# Binding a glycosyltransferase-like protein along its strands

A phenylalanine on one strand of the target, a glycosyltransferase-like family protein from Paenibacillaceae, sat among hydrophobic side chains from the strands and helices of an 88-residue minibinder. All structures and binding outcomes here were estimated by computation, and none was measured.

Target: MELIPIEGASSMTAGYNEAMRRSDAKYKVYLHQDVFIIHSHFIYDMLSLFRNNANIGMLGVIGAKTIPASGIWWESGDEVGKVYDSHQGNMALFSASEISGCYETVQVIDGLLMATQYDLPWREDLFQDWHFYDASQCMEFAKAGYTVAVPKQEKPWCLHDSGITRTGLDFAVSRKLFCDTYVNSNIDNTIPT

Starting binder: RRRVEFFVRFSSSDLERRFYDPMVMAFREDDDDEDFVVFVFDGHVVEVKAEDAEEFIKLADKGVSQEEFIRRVRRILREDFGLEWFEE

That phenylalanine was target F36. Binder strand 3 paired with the backbone beside it, while strand 2 ran between the target's N-terminal strand and its Y27–L31 stretch. Each design was compared with the baseline, the best binder up to that point. Mutations always refer to the binder.

## Strand 2 and the connecting loops

With A26Y/G63Y, the binder was predicted to hold the target less strongly, and the starting baseline stayed. Binder A26 had formed a backbone hydrogen bond with target E2, and G63 one with target N90. Two bulky rings may have crowded these sites, but the new complex could not be placed reliably, so that remained a guess.

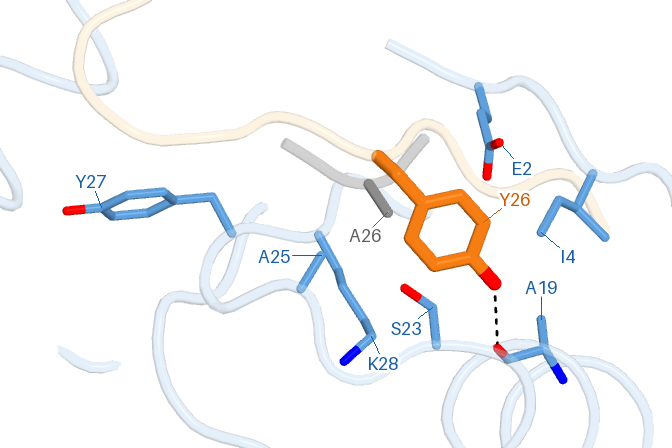
A26Y near target E2, I4 and Y27, with the old side chain gray, the new one orange and target residues blue. Each close-up shows one of several predicted models, with close polar atoms joined by dashes; only those that persist from model to model count as bonds in the text.

D21V gave a likely better binder and became the baseline. The aspartate had hydrogen-bonded to the backbone of target G8, whereas valine rested against target P5. A small nonpolar group probably suited the proline ring and cost less to remove from water.

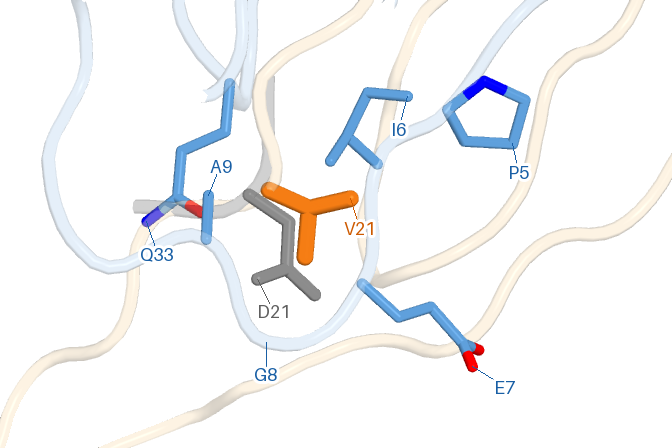
D21V beside target P5, E7 and G8.

## Strand 3 and helix 2

The V38L/I70R variant was expected to bind more strongly, and both mutations were carried forward. Leucine kept the backbone bond to target I37 and added side-chain contact. Isoleucine had merely leaned on target D161, while arginine formed salt bridges with it and target D34. Charge pairing plausibly helped, although neither mutation was tried alone.

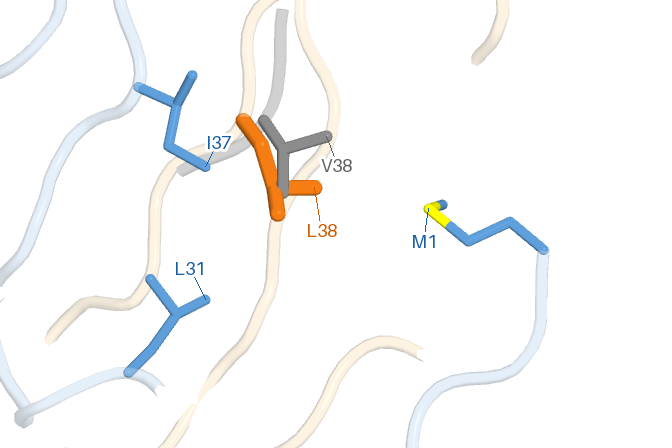
V38L among target M1, L31 and I37.

Owing to L38V/F69V, the modelled complex weakened greatly, so the pair was dropped. Position 38 retained its contacts with target I37. Binder F69, however, had spanned target F36, M91, L159 and D161, and valine reached only M91. An underfilled hydrophobic pocket seemed the likelier cause.

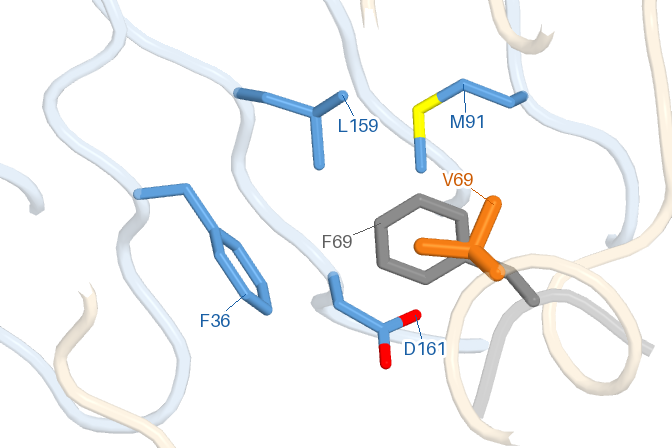
F69V facing target F36, M91, L159 and D161.

## The patch around target I43

The model suggested that F27G/F36N left affinity far lower, and the baseline stood. Glycine preserved the backbone bond to target Y27 but gave up the phenylalanine's contacts with target M1, V29, I43 and M46. The binder's own F36 had covered target M1 and I43 and bonded to the S40 backbone, whereas asparagine found no lasting partner. Together they probably uncovered one nonpolar patch from both sides.

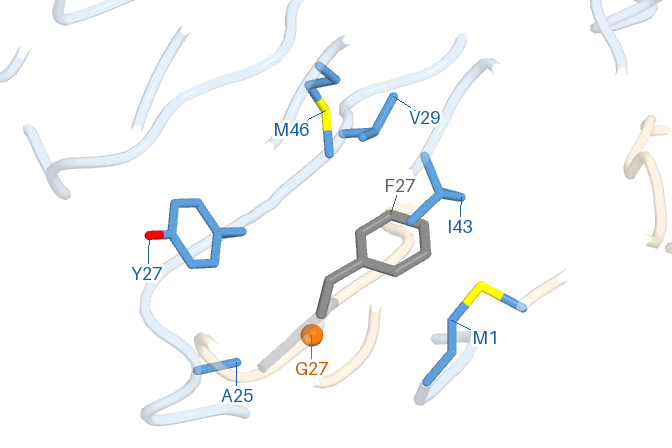
F27G with target M1, V29, I43 and M46.

With D32F, the binder was predicted to hold about as strongly, and the mutation was not kept. A salt bridge to target R51 gave way to contacts with target Y44 and L47. New hydrophobic burial apparently just offset the lost charge pair.

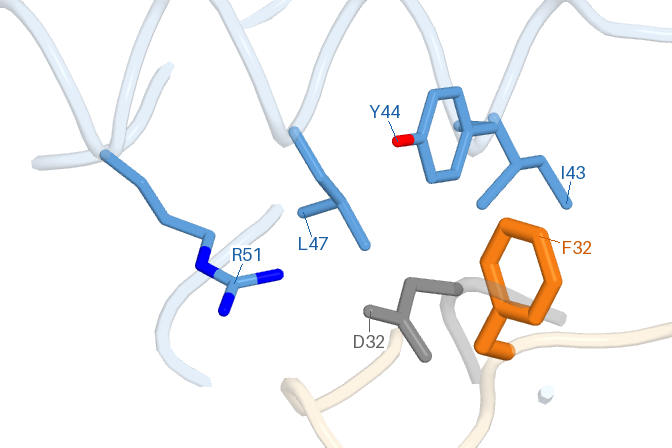
D32F near target Y44, L47 and R51.

## Strand 3 and the peripheral loops

F36W/V40E/F41R made a likely much poorer binder and was discarded. Tryptophan only grazed the region around target S40 and I43. Binder V40 had made backbone bonds with target D34 and V35, and F41 had touched target F36, but neither charged replacement held a consistent contact. Extra bulk and charges beside a nonpolar surface could each have disturbed the pairing.

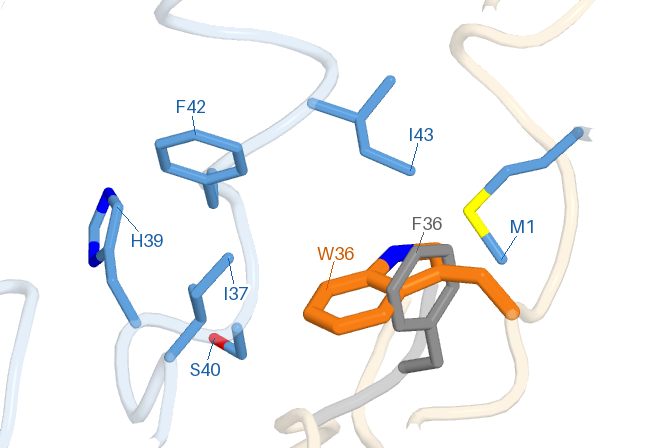
F36W near target I37, S40 and I43, with the old binder superimposed on the new pose.

The G63L variant was expected to bind more weakly and was set aside. Leucine touched target A92, but the glycine's backbone bond to target N90 disappeared. Since the design with tyrosine here also fared worse, this loop may have needed glycine's flexibility or small size.

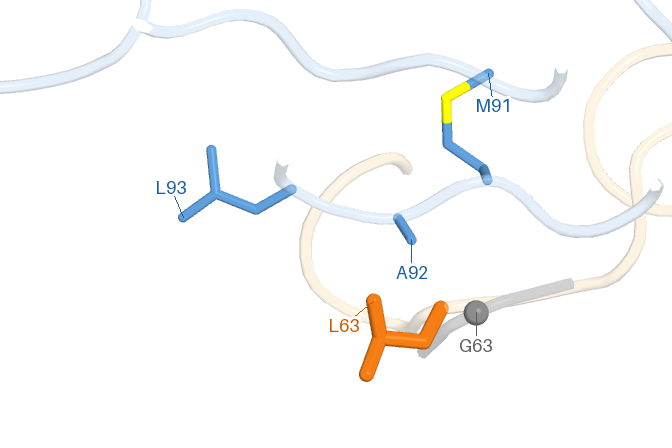
G63L beside target M91, A92 and L93.

After F6Y/E34N, the modelled complex held about as before, leaving the baseline unchanged. Neither ring at position 6 engaged the target steadily. Asparagine, like the glutamate before it, only brushed target S40 and I43, so little seemed to depend on either change.

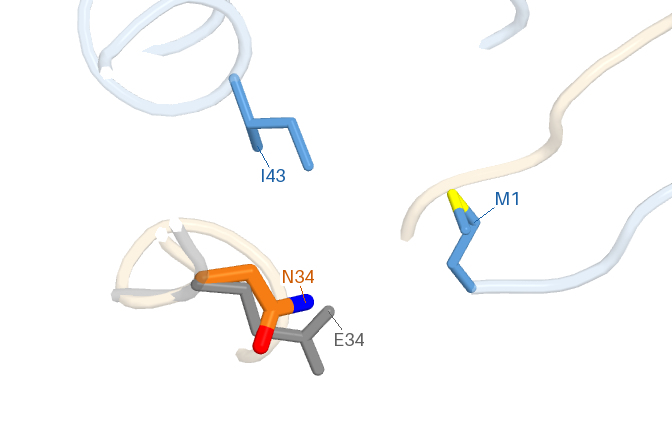
E34N near target M1 and I43.

## The side chains of strand 2

The model suggested that M25L/F27V raised affinity, and this design became the baseline. Leucine stayed against target M1 and L3 but no longer reached L31. Valine kept target M1, I43 and M46, trading contact with V29 for Y27 and L47. Both backbone bonds survived. Position 27 thus seemed to need a hydrophobic side chain but no ring, and valine's preference for strands may have helped, though the credit could not be divided.

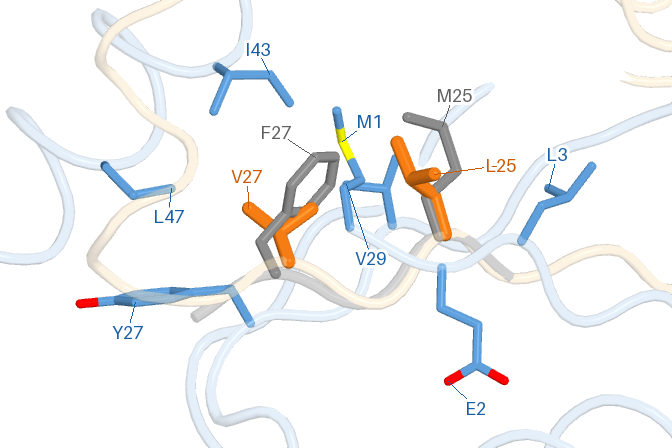
F27V and M25L among target M1, L3, Y27, I43 and L47.

## The helices and their surroundings

With Q66R, predicted binding was about as strong, and glutamine stayed. Arginine kept the contacts with target S86, G89 and G163, and turned a hydrogen bond to target D161 into a salt bridge. Binder R70 had already supplied a positive charge there, so another perhaps added little.

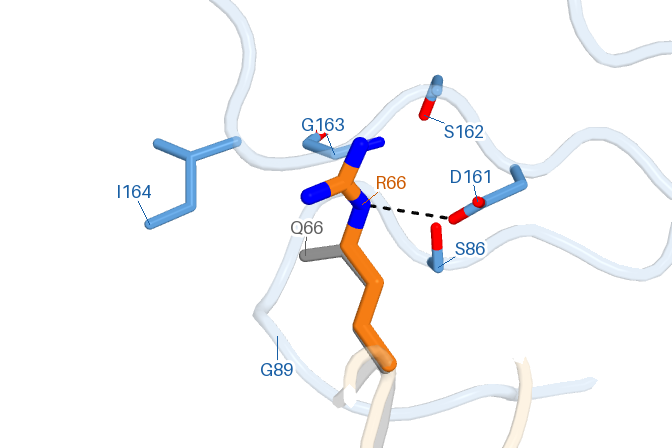
Q66R with target S86, G89, D161 and G163.

F7M/F56H yielded a likely far poorer binder and was not adopted. Binder F7 had only skimmed target E7, and F56 target L159, and neither replacement made lasting contact. Binder D61 also lost side-chain contact with target Y84, and G63 its bond to target N90. Such light direct contacts did not explain the drop, and the rings may instead have supported the binder's fold.

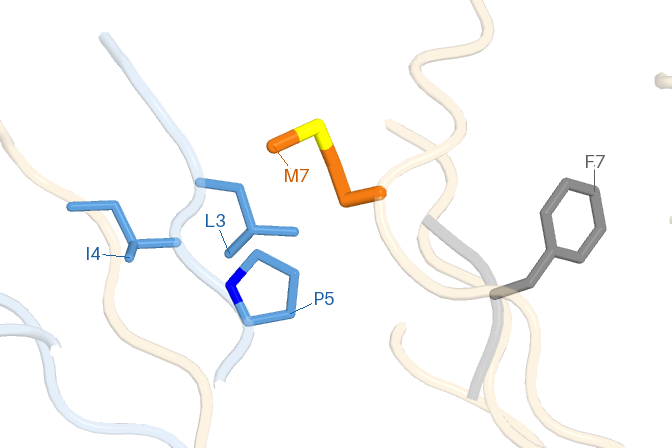
F7M near target L3, I4 and P5, with the old binder superimposed on the new pose.

The F56Y variant was expected to bind on par with the baseline, which was retained. Tyrosine lost the faint contact with target L159 at no apparent cost. It preserved the six-membered ring that histidine lacked, consistent with a structural role for this position.

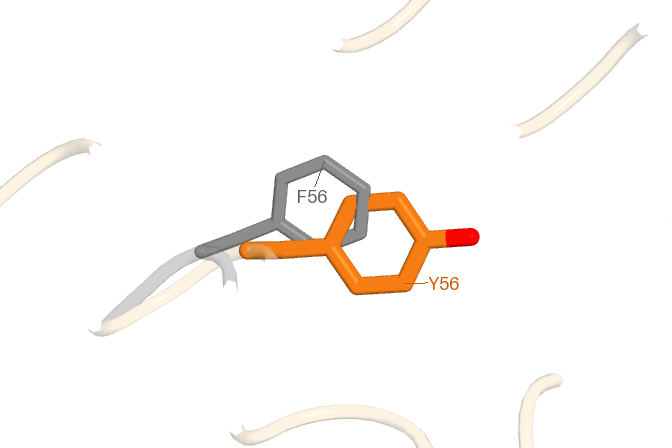
F56Y, with no target residue close enough to be drawn.

Owing to E16D/E29L/F69R, the modelled complex weakened sharply, and all three were dropped. Position 16 had no stable target partner in either form. Leucine stayed near target Y27 and R51 but lost the glutamate's hydrogen bonds and salt bridge. Arginine gained a salt bridge to target D161 while abandoning target F36 and L159. As with valine at 69, losing the ring's coverage probably hurt, though the lost polar bonds may have mattered too.

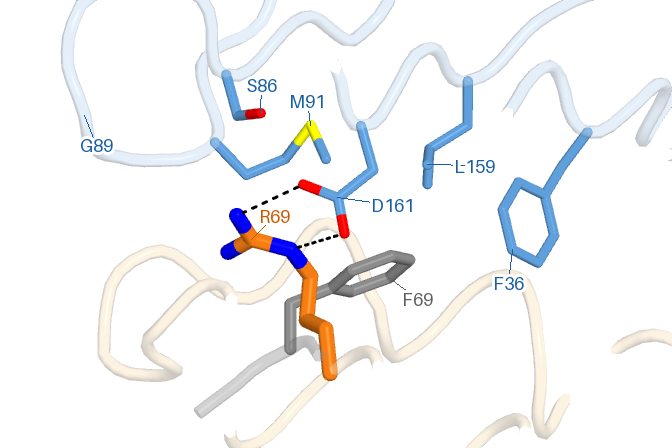
F69R facing target F36, M91, L159 and D161.

The model suggested that M23K/A60K left affinity much lower, so the baseline remained. K23 kept methionine's contact with target P5 and backbone bond to L31. K60 touched target Y84 but lost alanine's contact with M91, and binder D61 lost its hydrogen bond to Y84. Either lysine may have been a poor match for its largely nonpolar surroundings.

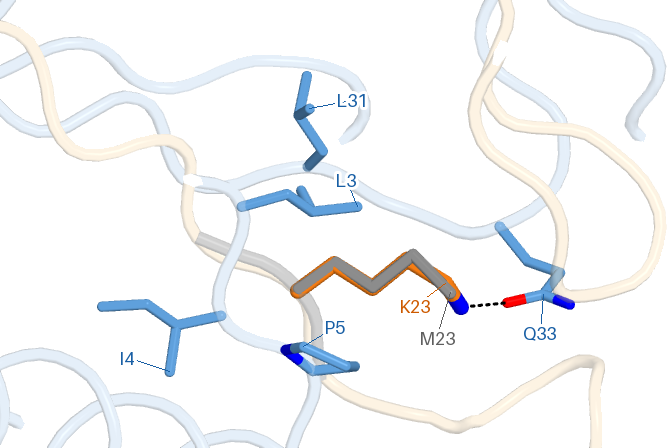
M23K among target L3, P5, L31 and Q33.

## Around target F36 and G89

With R3I/F39V, the binder was predicted to hold more strongly, and both mutations were kept. Position 3 made no regular target contact before or after, and valine touched target F36 as phenylalanine had. Binder F56 now reached target F36, and I57 reached Y84. The smaller side chain may have let helix 1 settle closer, although isoleucine could also have stabilized strand 1.

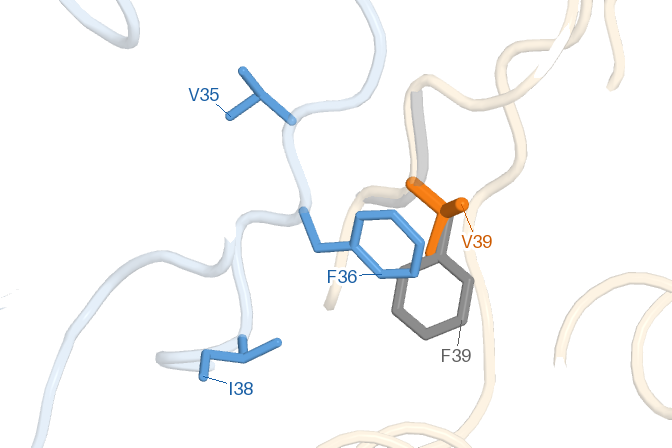
F39V beside target V35, F36 and I38.

V37Y/V40A/Q66N produced a likely better binder and was adopted. Tyrosine added target I38 to the existing contact with S40. Alanine kept the backbone bond to target V35, lost that to D34 and touched Q33. Asparagine released target D161 and G163 but hydrogen-bonded to the backbone at S86 and N90, still pairing with G89. Its short amide plausibly suited that loop, though any of the three could have driven the gain.

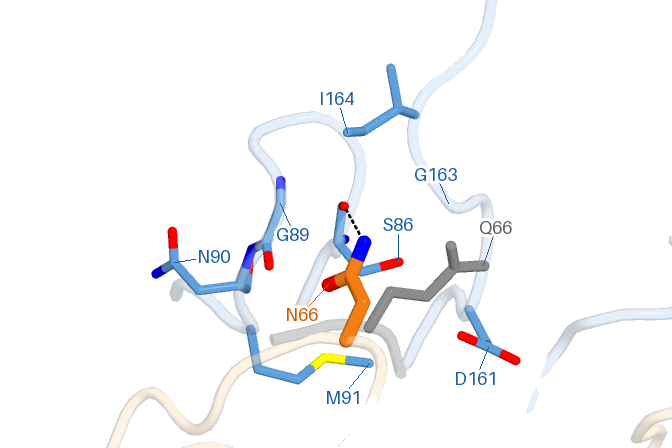
Q66N with target S86, G89, N90 and D161.

## What this target wants from a binder

That last design was the best overall, with a confidently modelled interface and far better predicted binding than the start. It carried R3I/D21V/M25L/F27V/V37Y/V38L/F39V/V40A/Q66N/I70R.

Final binder: RRIVEFFVRFSSSDLERRFYVPMVLAVREDDDDEDFYLVAFDGHVVEVKAEDAEEFIKLADKGVSNEEFRRRVRRILREDFGLEWFEE

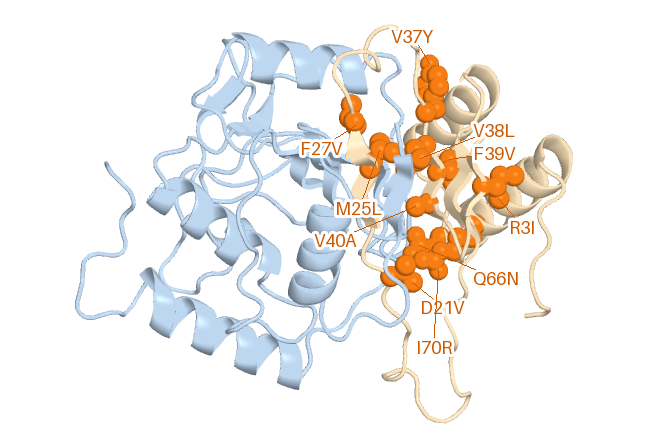
The whole final complex, with the target pale blue, the binder pale orange and side chains that differ from the start as orange spheres.

The predictions favored backbone pairing along binder positions 22–27 and 38–40, lined with modest hydrophobic side chains. Valine at 21 suited target P5. Leucine at 25, valine at 27 and phenylalanine at 36 covered the surface around target M1 and I43. Target F36 was best served by designs with phenylalanine at binder 41 and 69, while valine sufficed at 39.

Around this core, the favored designs had glutamate at 29 for target R51, arginine at 70 for target D161 and asparagine at 66 for the G89 loop. They also kept glycine at 63 and a six-membered ring at 56.

The predictions disfavored bulk at 63 and, in combined mutations, stripping the side chain from 27, replacing phenylalanine at 36 or 69, and placing charges at 23, 40, 41 or 60.